# Fitting a helical minibinder to a MerR family protein

A surface that mixes greasy and charged groups poses an awkward chemical problem. A binder has to cover the valines, methionine and aromatic rings while leaving the neighbouring glutamates and amides with either water or a polar partner. The site here, formed from strands, helices and loops, belonged to a MerR HTH family regulatory protein from Bacteroidota, and the binder was a helical miniprotein of 94 residues. Every structure and binding outcome described here was computed, and none was measured.

Target sequence: MSAEEMVEVTVFCNYHHIEYTFIDSLEENGLVKLTHVETQKFIPFAELHQVEKMIHMHQDLDINIAGIEAIVNMLQRVEQLQHENAKLKNQLRLYIHEL

Starting binder sequence: MSELEREVDASIALLERLLRELGPYADSEEAKILTSHLDLYKDFFSRLRSRIERSRKSGKGSKEEEERQTFALRIFRSSMRNLLRLFERFMRRR

The predicted pose of the binder on its target:
């Protein structure tokens, strides 16, 4: 297994024009997992898409951390329900085929 | 001197060379950003270098400490690859 690619938080913040403290707040609220190496923090590439969405919510939509947390939790539930729905539809399709 | 120390030294030397190559472009905002990021990574590697040397000279190195040092080197170099790609793109436009 190859090493997971990561981006250092300061570098990431500079590219997205966001304060480092915002990323710290996301971590404190469990909205992102950061890898701590030495005294530095890194964002795994797998997390980048979600972090970029949360940056958009904050910068472009003026949503605070509490609001971001609520939105993220609801989206996770919607995705879970969509997955369950797709599974049930697939099971029904198989049953109908056997009739 | 350990293999880890040699690898970290090579990374520092690379960063120092790239910083010198940016010198002629000091007026460019993109070059200023690249310089700040290259300096940041040089600091990362410099601190790691000191930690490795202290561990080696103290004789208190452990398998766990060596694994932590190796992991840090791997993460720093992996993260640096994206910066190096940006540097190369900047220099191509010159």
């Amino acid at each position: 297994m190859s090493a997971e690619e990561m981006v250092e938080v300061t570098v990431f913040c500079n590219y997205h024009h966001i304060e480092y403290t915002f990323i710290d707040s996301l971590e404190e609220n469990g909205l992102v997992k950061l890898t701590h190496v030495e005294t530095q923090k890194f964002i795994p590439f797998a997390e980048l898409h979600q972090v970029e969405k949360m940056i958009h919510m904050h910068q472009d939509l003026d949503i605070n951390i509490a609001g971001i947390e609520a939105i993220v939790n609801m989206l996770q539930r919607v995705e879970q329900l969509q997955h369950e729905n797709a599974k049930l539809k697939n099971q029904l399709r198989l049953y109908i085929h056997e009739l | 001197m350990s293999e880890l120390e040699r690898e970290v030294d090579a990374s520092i030397a690379l960063l120092e060379r790239l910083l010198r190559e940016l010198g002629p472009y000091a007026d460019s905002e993109e070059a200023k950003i690249l310089t700040s990021h290259l300096d940041l990574y040089k600091d990362f590697f410099s601190r790691l270098r000191s930690r490795i040397e202290r561990s080696r000279k103290s004789g208190k190195g452990s398998k766990e400490e060596e694994e932590r040092q190796t992991f840090a080197l791997r993460i720093f170099r992996s993260s640096m690859r994206n910066l190096l790609r940006l540097f190369e793109r900047f220099m191509r436009r010159r």

In the starting model, the binder's second helix ran from His37, beside the target's Val11, Asn14 and Tyr15, to Arg51, paired with the target's Glu38. Its third helix laid Phe71, Ile75 and Phe76 over a patch that included the target's Met6, Val37 and Phe42. At each step, a script introduced one or more mutations into the incumbent, meaning the best design so far.

## Step 1: A72L

Set against the incumbent, the A72L variant was predicted to be far inferior in binding. Ala72, on the binder's third helix, had only grazed the target's Val37 and Glu38, and with leucine there the binder could not be placed reliably. A light contact need not mean spare room, and leucine may have been too bulky. The starting design stayed.

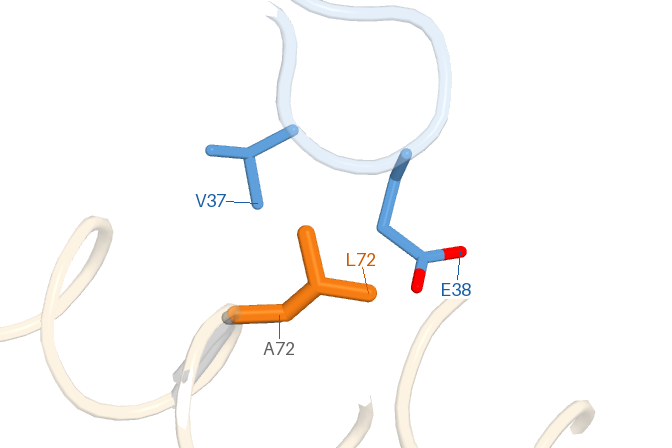
A72L is laid onto the earlier design's pose near target Val37 and Glu38, with the old side chain gray, the new one orange and target residues blue. Throughout, dashed lines are the polar contacts of just the one model drawn; a bond that most other predictions lack is treated as absent in the text.

## Step 2: Y41I

Against the incumbent, Y41I likely lost heavily on predicted binding and was dropped. Tyr41, on the binder's second helix, had brushed the target's Glu8 and Val11, whereas the variant had no dependable docking position. Isoleucine lacks tyrosine's reach and hydroxyl, but such faint contacts did not explain so large a loss.

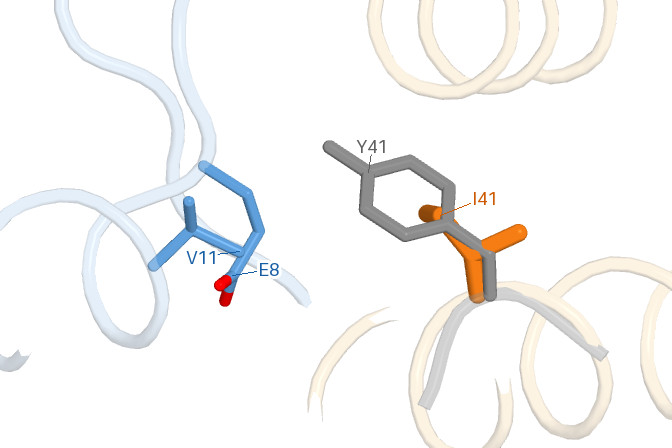
Y41I is overlaid on the earlier pose beside target Glu8 and Val11.

## Step 3: R47Y

With R47Y, the binder was modelled as holding the target much less firmly. Arg47, on its second helix, had hydrogen-bonded to the target's Thr39, and no convincing complex emerged with tyrosine. A rigid ring may have been unable to reproduce the reach or charge of the flexible arginine, which was retained.

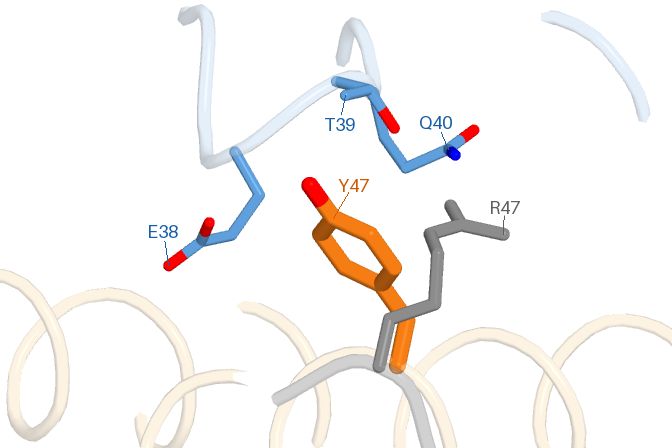
R47Y is shown with target Glu38, Thr39 and Gln40.

## Step 4: A72D

With A72D in place, the binder plausibly bound worse, as computed, and the mutation was discarded. Alanine's light touch on the target's Val37 and Glu38 gave way to an uncertain placement. Aspartate could have repelled that glutamate, although the loss with uncharged leucine suggested that size also mattered here.

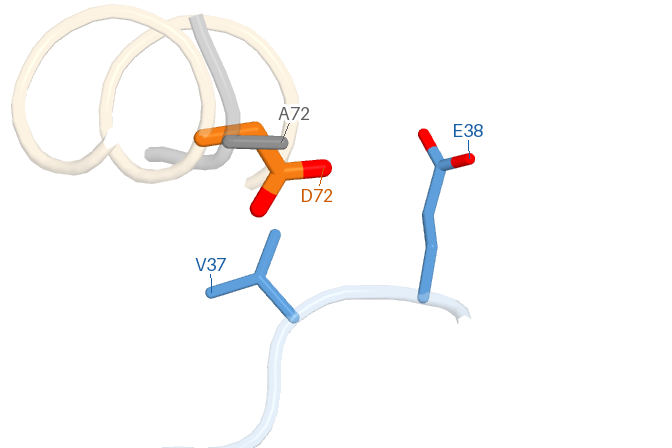
A72D appears beside target Val37 and Glu38.

## Step 5: L19E, H37N and R47S

According to the prediction, the variant carrying L19E, H37N and R47S bound worse than the incumbent, so none was kept. The binder's Leu19, on the first helix, had no persistent target contact. Its His37 had rested against the target's Val11, Asn14 and Tyr15, hydrogen-bonding to that asparagine, and its Arg47 had bonded to the target's Thr39. With the changes bundled and no trustworthy model of the new complex, the loss could not be assigned to any one.

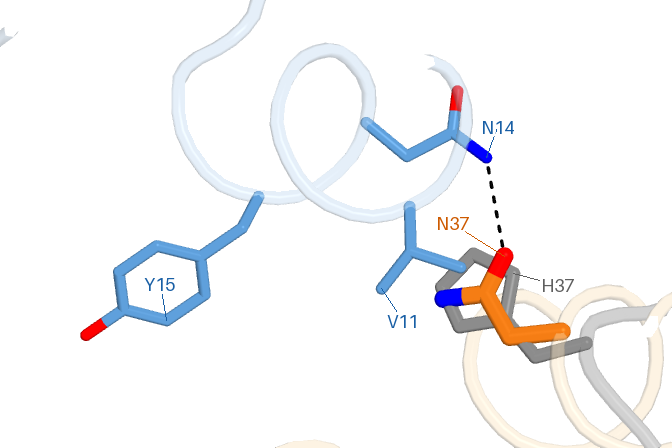
H37N is shown among target Val11, Asn14 and Tyr15.

## Step 6: L40V, Y41N and F44Y

Placed in the incumbent, L40V, Y41N and F44Y shifted predicted binding sharply for the worse. Along the binder's second helix, Leu40 had leaned on the target's Thr10, Tyr41 had skimmed the target's Glu8 and Val11, and Phe44 had lain against the target's Glu8 and Gln40. The variant found no settled position and was rejected. Shortening adjacent side chains may have hollowed out this face, but no mutation was isolated.

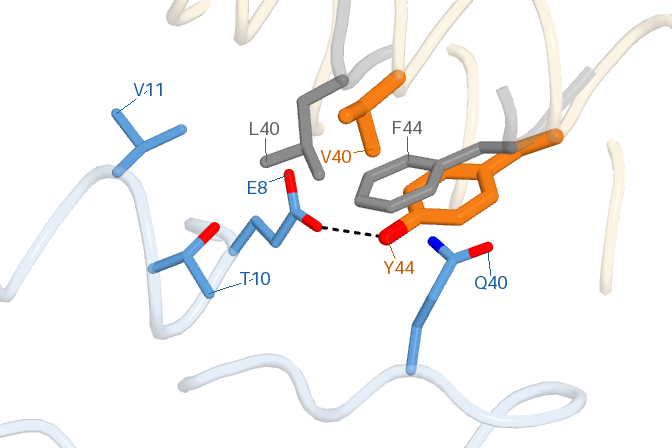
F44Y and L40V are shown with target Glu8, Thr10, Val11 and Gln40.

## Step 7: Y41F, A72P and S79Q

Compared with the incumbent, the variant with Y41F, A72P and S79Q was far inferior in computed binding and was set aside. The binder's Tyr41 and Ala72 had made marginal contacts, while its Ser79, on the third helix, had sat against the target's Phe42. No reliable arrangement replaced these. Proline tends to disrupt a helix, but the missing tyrosine hydroxyl or the longer glutamine could also have contributed.

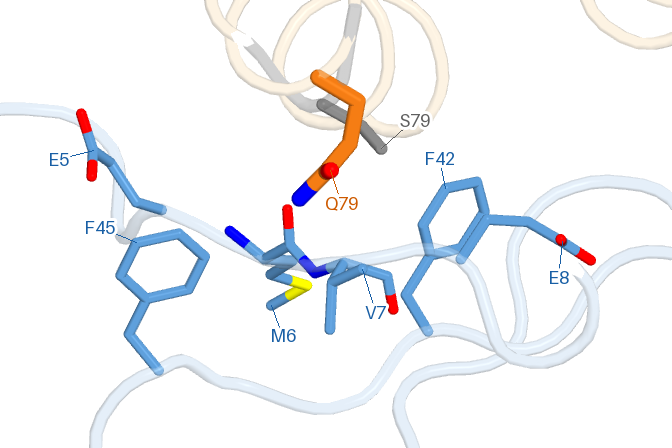
S79Q is superimposed on the earlier pose near target residues including Met6, Val7, Glu8 and Phe42.

## Step 8: L40W

L40W likely lost to the incumbent by a wide margin in predicted binding. The binder's Leu40 had nestled against the target's Thr10, and with tryptophan the docking became uncertain. The large, flat indole perhaps did not fit where the helix passed the target, and leucine stayed.

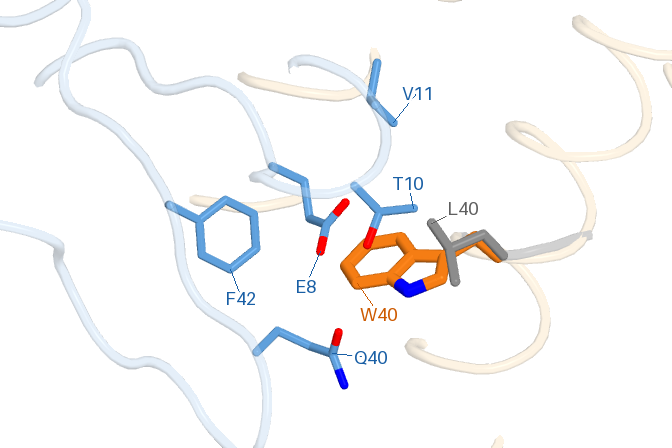
L40W is laid onto the earlier pose with target Glu8, Thr10, Val11, Gln40 and Phe42.

## Step 9: S79T

With S79T, the binder was predicted to hold the target more firmly, and this variant became the incumbent. Where its Ser79 had met the target's Phe42, Thr79 reached the target's Met6 as well. Elsewhere, the binder's Ala72 settled against the target's Glu38, and its Phe71 left the target's Thr35. Threonine keeps serine's hydroxyl and adds a methyl group, a modest enlargement that plausibly suited these nonpolar neighbours.

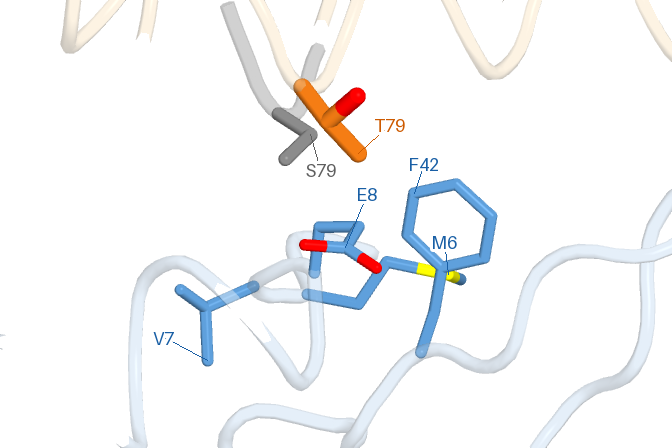
S79T is shown with target Met6, Val7, Glu8 and Phe42.

## Step 10: Q69V

With Q69V added, the binder was expected to bind far worse, and the mutation was not kept. Gln69, on its third helix, had no lasting contact with the target, yet the variant could not be docked with confidence. The contacts did not explain this result. Valine's poor helix-forming tendency was one possible cause.

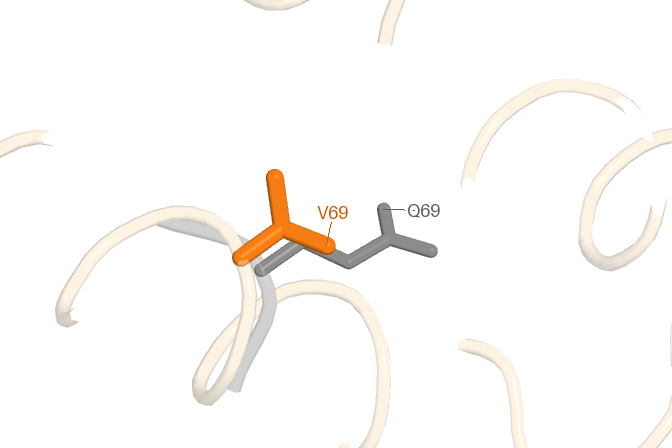
Q69V is overlaid on the earlier pose, with no target residue close enough to be drawn.

## Step 11: F44R

The prediction had the F44R variant binding far worse than the incumbent. The binder's Phe44 had covered parts of the target's Glu8 and Gln40, and arginine yielded no well-defined complex. A positive charge near glutamate looks attractive, but in this sequence it apparently did not make up for losing the ring. The incumbent was unchanged.

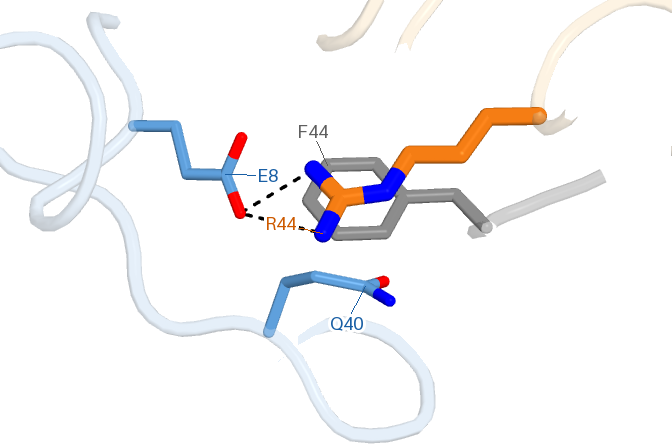
F44R appears next to target Glu8 and Gln40.

## Step 12: F44R, I75G and L86R

Introducing F44R, I75G and L86R caused a large unfavorable shift in modelled binding, and the set was discarded. Besides replacing the ring beside the target's Glu8 and Gln40, it removed the binder's Ile75 side chain from the target's Met6, Val37 and Phe42. The binder's Leu86, farther along the third helix, had no consistent contact in this incumbent. The variant's position was unresolved. Glycine could have left a cavity and loosened the helix, but F44R alone had already produced a large loss.

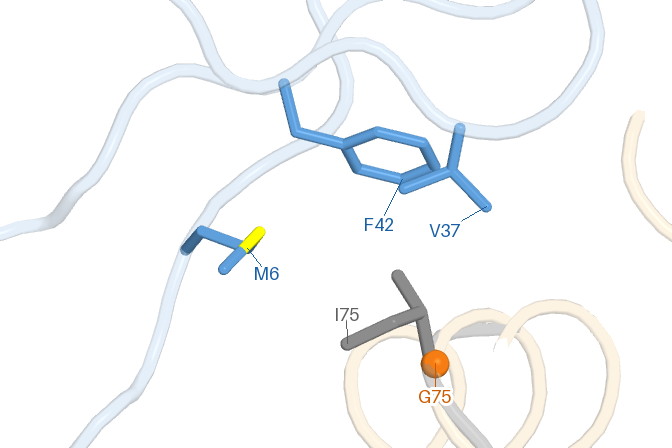
I75G is laid onto the earlier pose against target Met6, Val37 and Phe42.

## Step 13: H37N, R68A and I75G

Weighed against the incumbent, the variant with H37N, R68A and I75G showed greatly inferior predicted binding and went no further. The binder's His37 had touched the target's Val11 and hydrogen-bonded to the target's Asn14, while Arg68, on the binder's third helix, had no regular partner. No credible complex formed. Stripping the binder's Ile75 from its hydrophobic patch was again a reasonable suspect, although I75G was never tested alone.

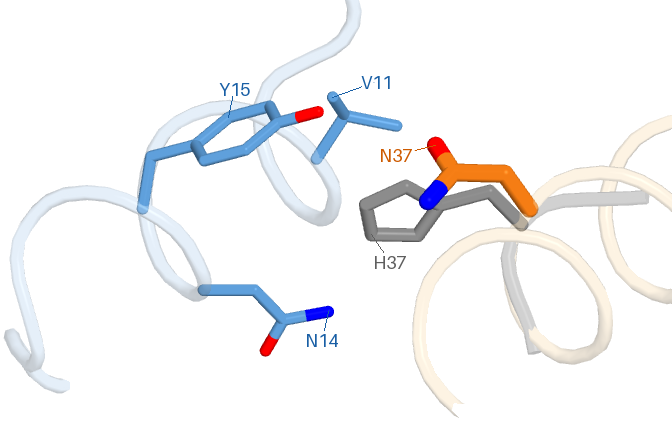
H37N is superimposed on the earlier pose near target Val11, Asn14 and Tyr15.

## Step 14: N82W

Against the incumbent, N82W likely lost badly on computed binding and was rejected. Asn82, on the binder's third helix, had no stable target contact at this stage, and the tryptophan variant lacked a dependable placement. The contacts offered no explanation, though the interface as then arranged may not have accommodated the ring.

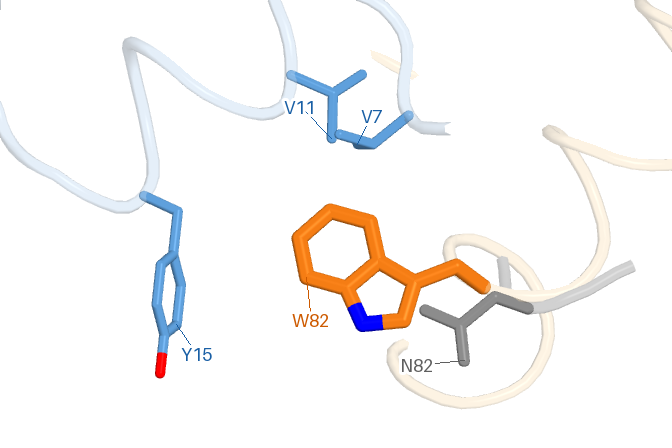
N82W is shown near target Val7, Val11 and Tyr15.

## Step 15: H37N, F44R and L86R

With H37N, F44R and L86R, the binder held the target more firmly in the prediction, and all three entered the incumbent. The binder's Asn37 preserved histidine's contact with the target's Val11 and its hydrogen bond to the target's Asn14. Its Arg44 lay against the target's Gln40, as phenylalanine had, and formed a salt bridge with the target's Glu8. Its Arg86 reached the target's Tyr15, which leucine had no longer been touching steadily.

Other contacts moved too. The binder's Ile33 met the target's Asn14 and Tyr15, its Tyr41 hydrogen-bonded to the target's Glu8, and its Thr79 gave up packing against the target's Met6 and Phe42. Each mutation had appeared in a losing variant, so the gain probably depended on the combination, perhaps through a reseating of the helices.

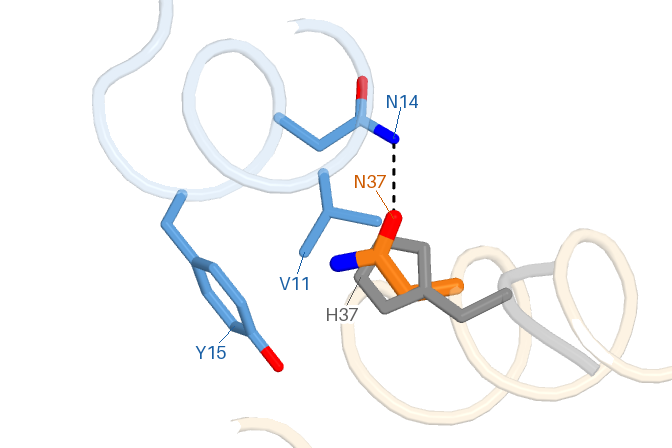
H37N appears with target Val11, Asn14 and Tyr15.

## Step 16: R51Q

With R51Q in place, the binder plausibly bound about the same, as modelled, so the incumbent stood. The salt bridge from its Arg51 to the target's Glu38 dwindled to a glancing contact, and its Phe76 also lost touch with that glutamate. Ion pairs compete with water, which may be why this one, made to a target loop, seemed to contribute little.

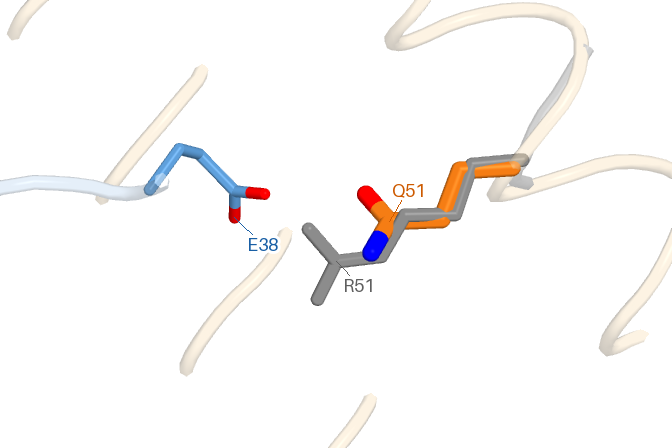
R51Q is shown beside target Glu38.

## Step 17: T79S

According to the prediction, the T79S variant bound far worse than the incumbent, and threonine was retained. By now the binder's Thr79 lay against the target's Val7 and Val11, shared a backbone-to-backbone hydrogen bond with the target's Met6, and bonded to the backbone of the target's Glu8. With serine, no secure placement remained. Serine has the same hydrogen-bonding groups, so the methyl probably mattered, filling space and perhaps orienting the hydroxyl.

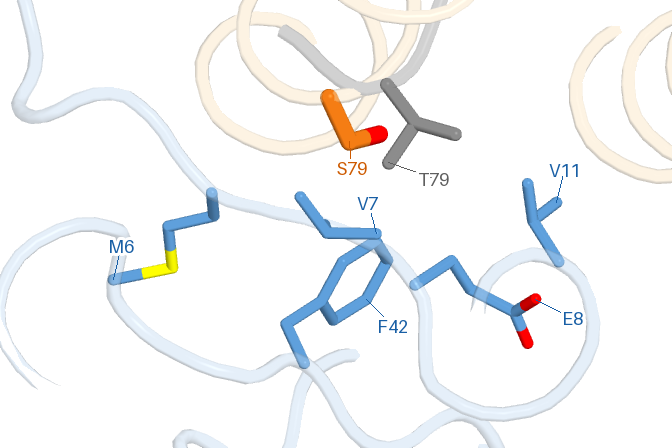
T79S is shown among target Met6, Val7, Glu8, Val11 and Phe42.

## Step 18: N82W

Placed in this incumbent, N82W shifted predicted binding favorably and was carried forward. The binder's Asn82 had only skirted the target's Val7 and Tyr15, whereas Trp82 spread across the target's Val7, Val11, Phe12, Tyr15 and Phe45, a nonpolar cluster well suited to an indole. The binder's Asn37 gained a hydrogen bond to the backbone of the target's Val11. Meanwhile its Ile33 left the target's Asn14, and its Ala72 and Phe76 left the target's Glu38.

The same mutation had lost heavily in step 14. The two backgrounds differed only by H37N, F44R and L86R, which suggested that this set had brought the cluster within the ring's reach.

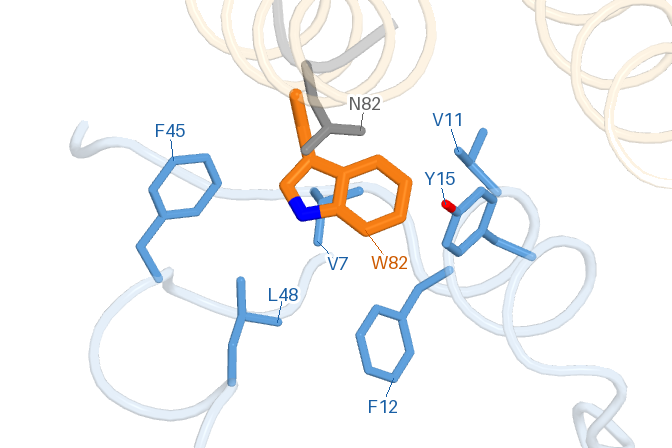
N82W is shown with target Val7, Val11, Phe12, Tyr15, Phe45 and Leu48.

## The resulting design

The best design carried H37N, F44R, S79T, N82W and L86R. It was predicted to bind far better than the starting design, and its interface was modelled with confidence.

Final binder sequence: MSELEREVDASIALLERLLRELGPYADSEEAKILTSNLDLYKDRFSRLRSRIERSRKSGKGSKEEEERQTFALRIFRSTMRWLLRRFERFMRRR

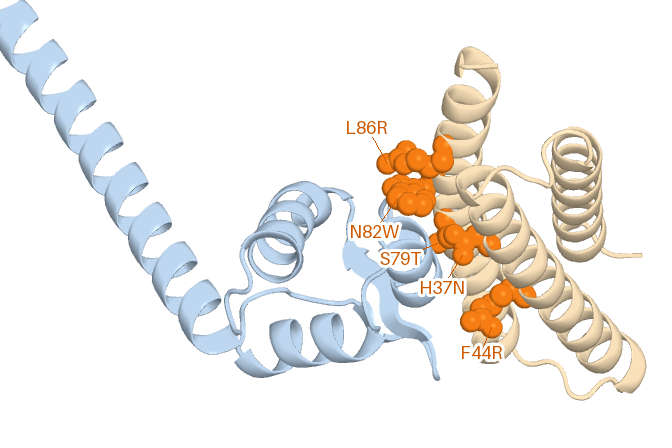
The whole final complex is shown with the target pale blue, the binder pale orange and the side chains that differ from the start as orange spheres.

## What this target wanted from a binder

On the binder's third helix, the predictions favored nonpolar coverage. Phe71, Ile75 and Phe76 together covered the target's Met6, Val37 and Phe42. Binder position 79 did better with threonine than with serine, close against the target's strand, and position 82 accepted a large aromatic ring in the cluster around the target's Val7, Phe12 and Phe45.

On the second helix, they favored polar groups matched to partners: Asn37 to the target's Asn14, and Tyr41 and Arg44 to the target's Glu8. The binder's Leu40 covered the target's Thr10, while its Glu30, Ile33 and third-helix Arg86 gathered around the target's Tyr15. The salt bridge from its Arg51 appeared dispensable.

These preferences depended on context, since the binder's Arg44 was favored only alongside Asn37 and Arg86, and Trp82 only once that set was present. In the backgrounds tested, the predictions argued against leucine or aspartate at binder position 72, tryptophan at 40, isoleucine at 41, tyrosine at 47, valine at 69 and, less certainly, glycine at 75.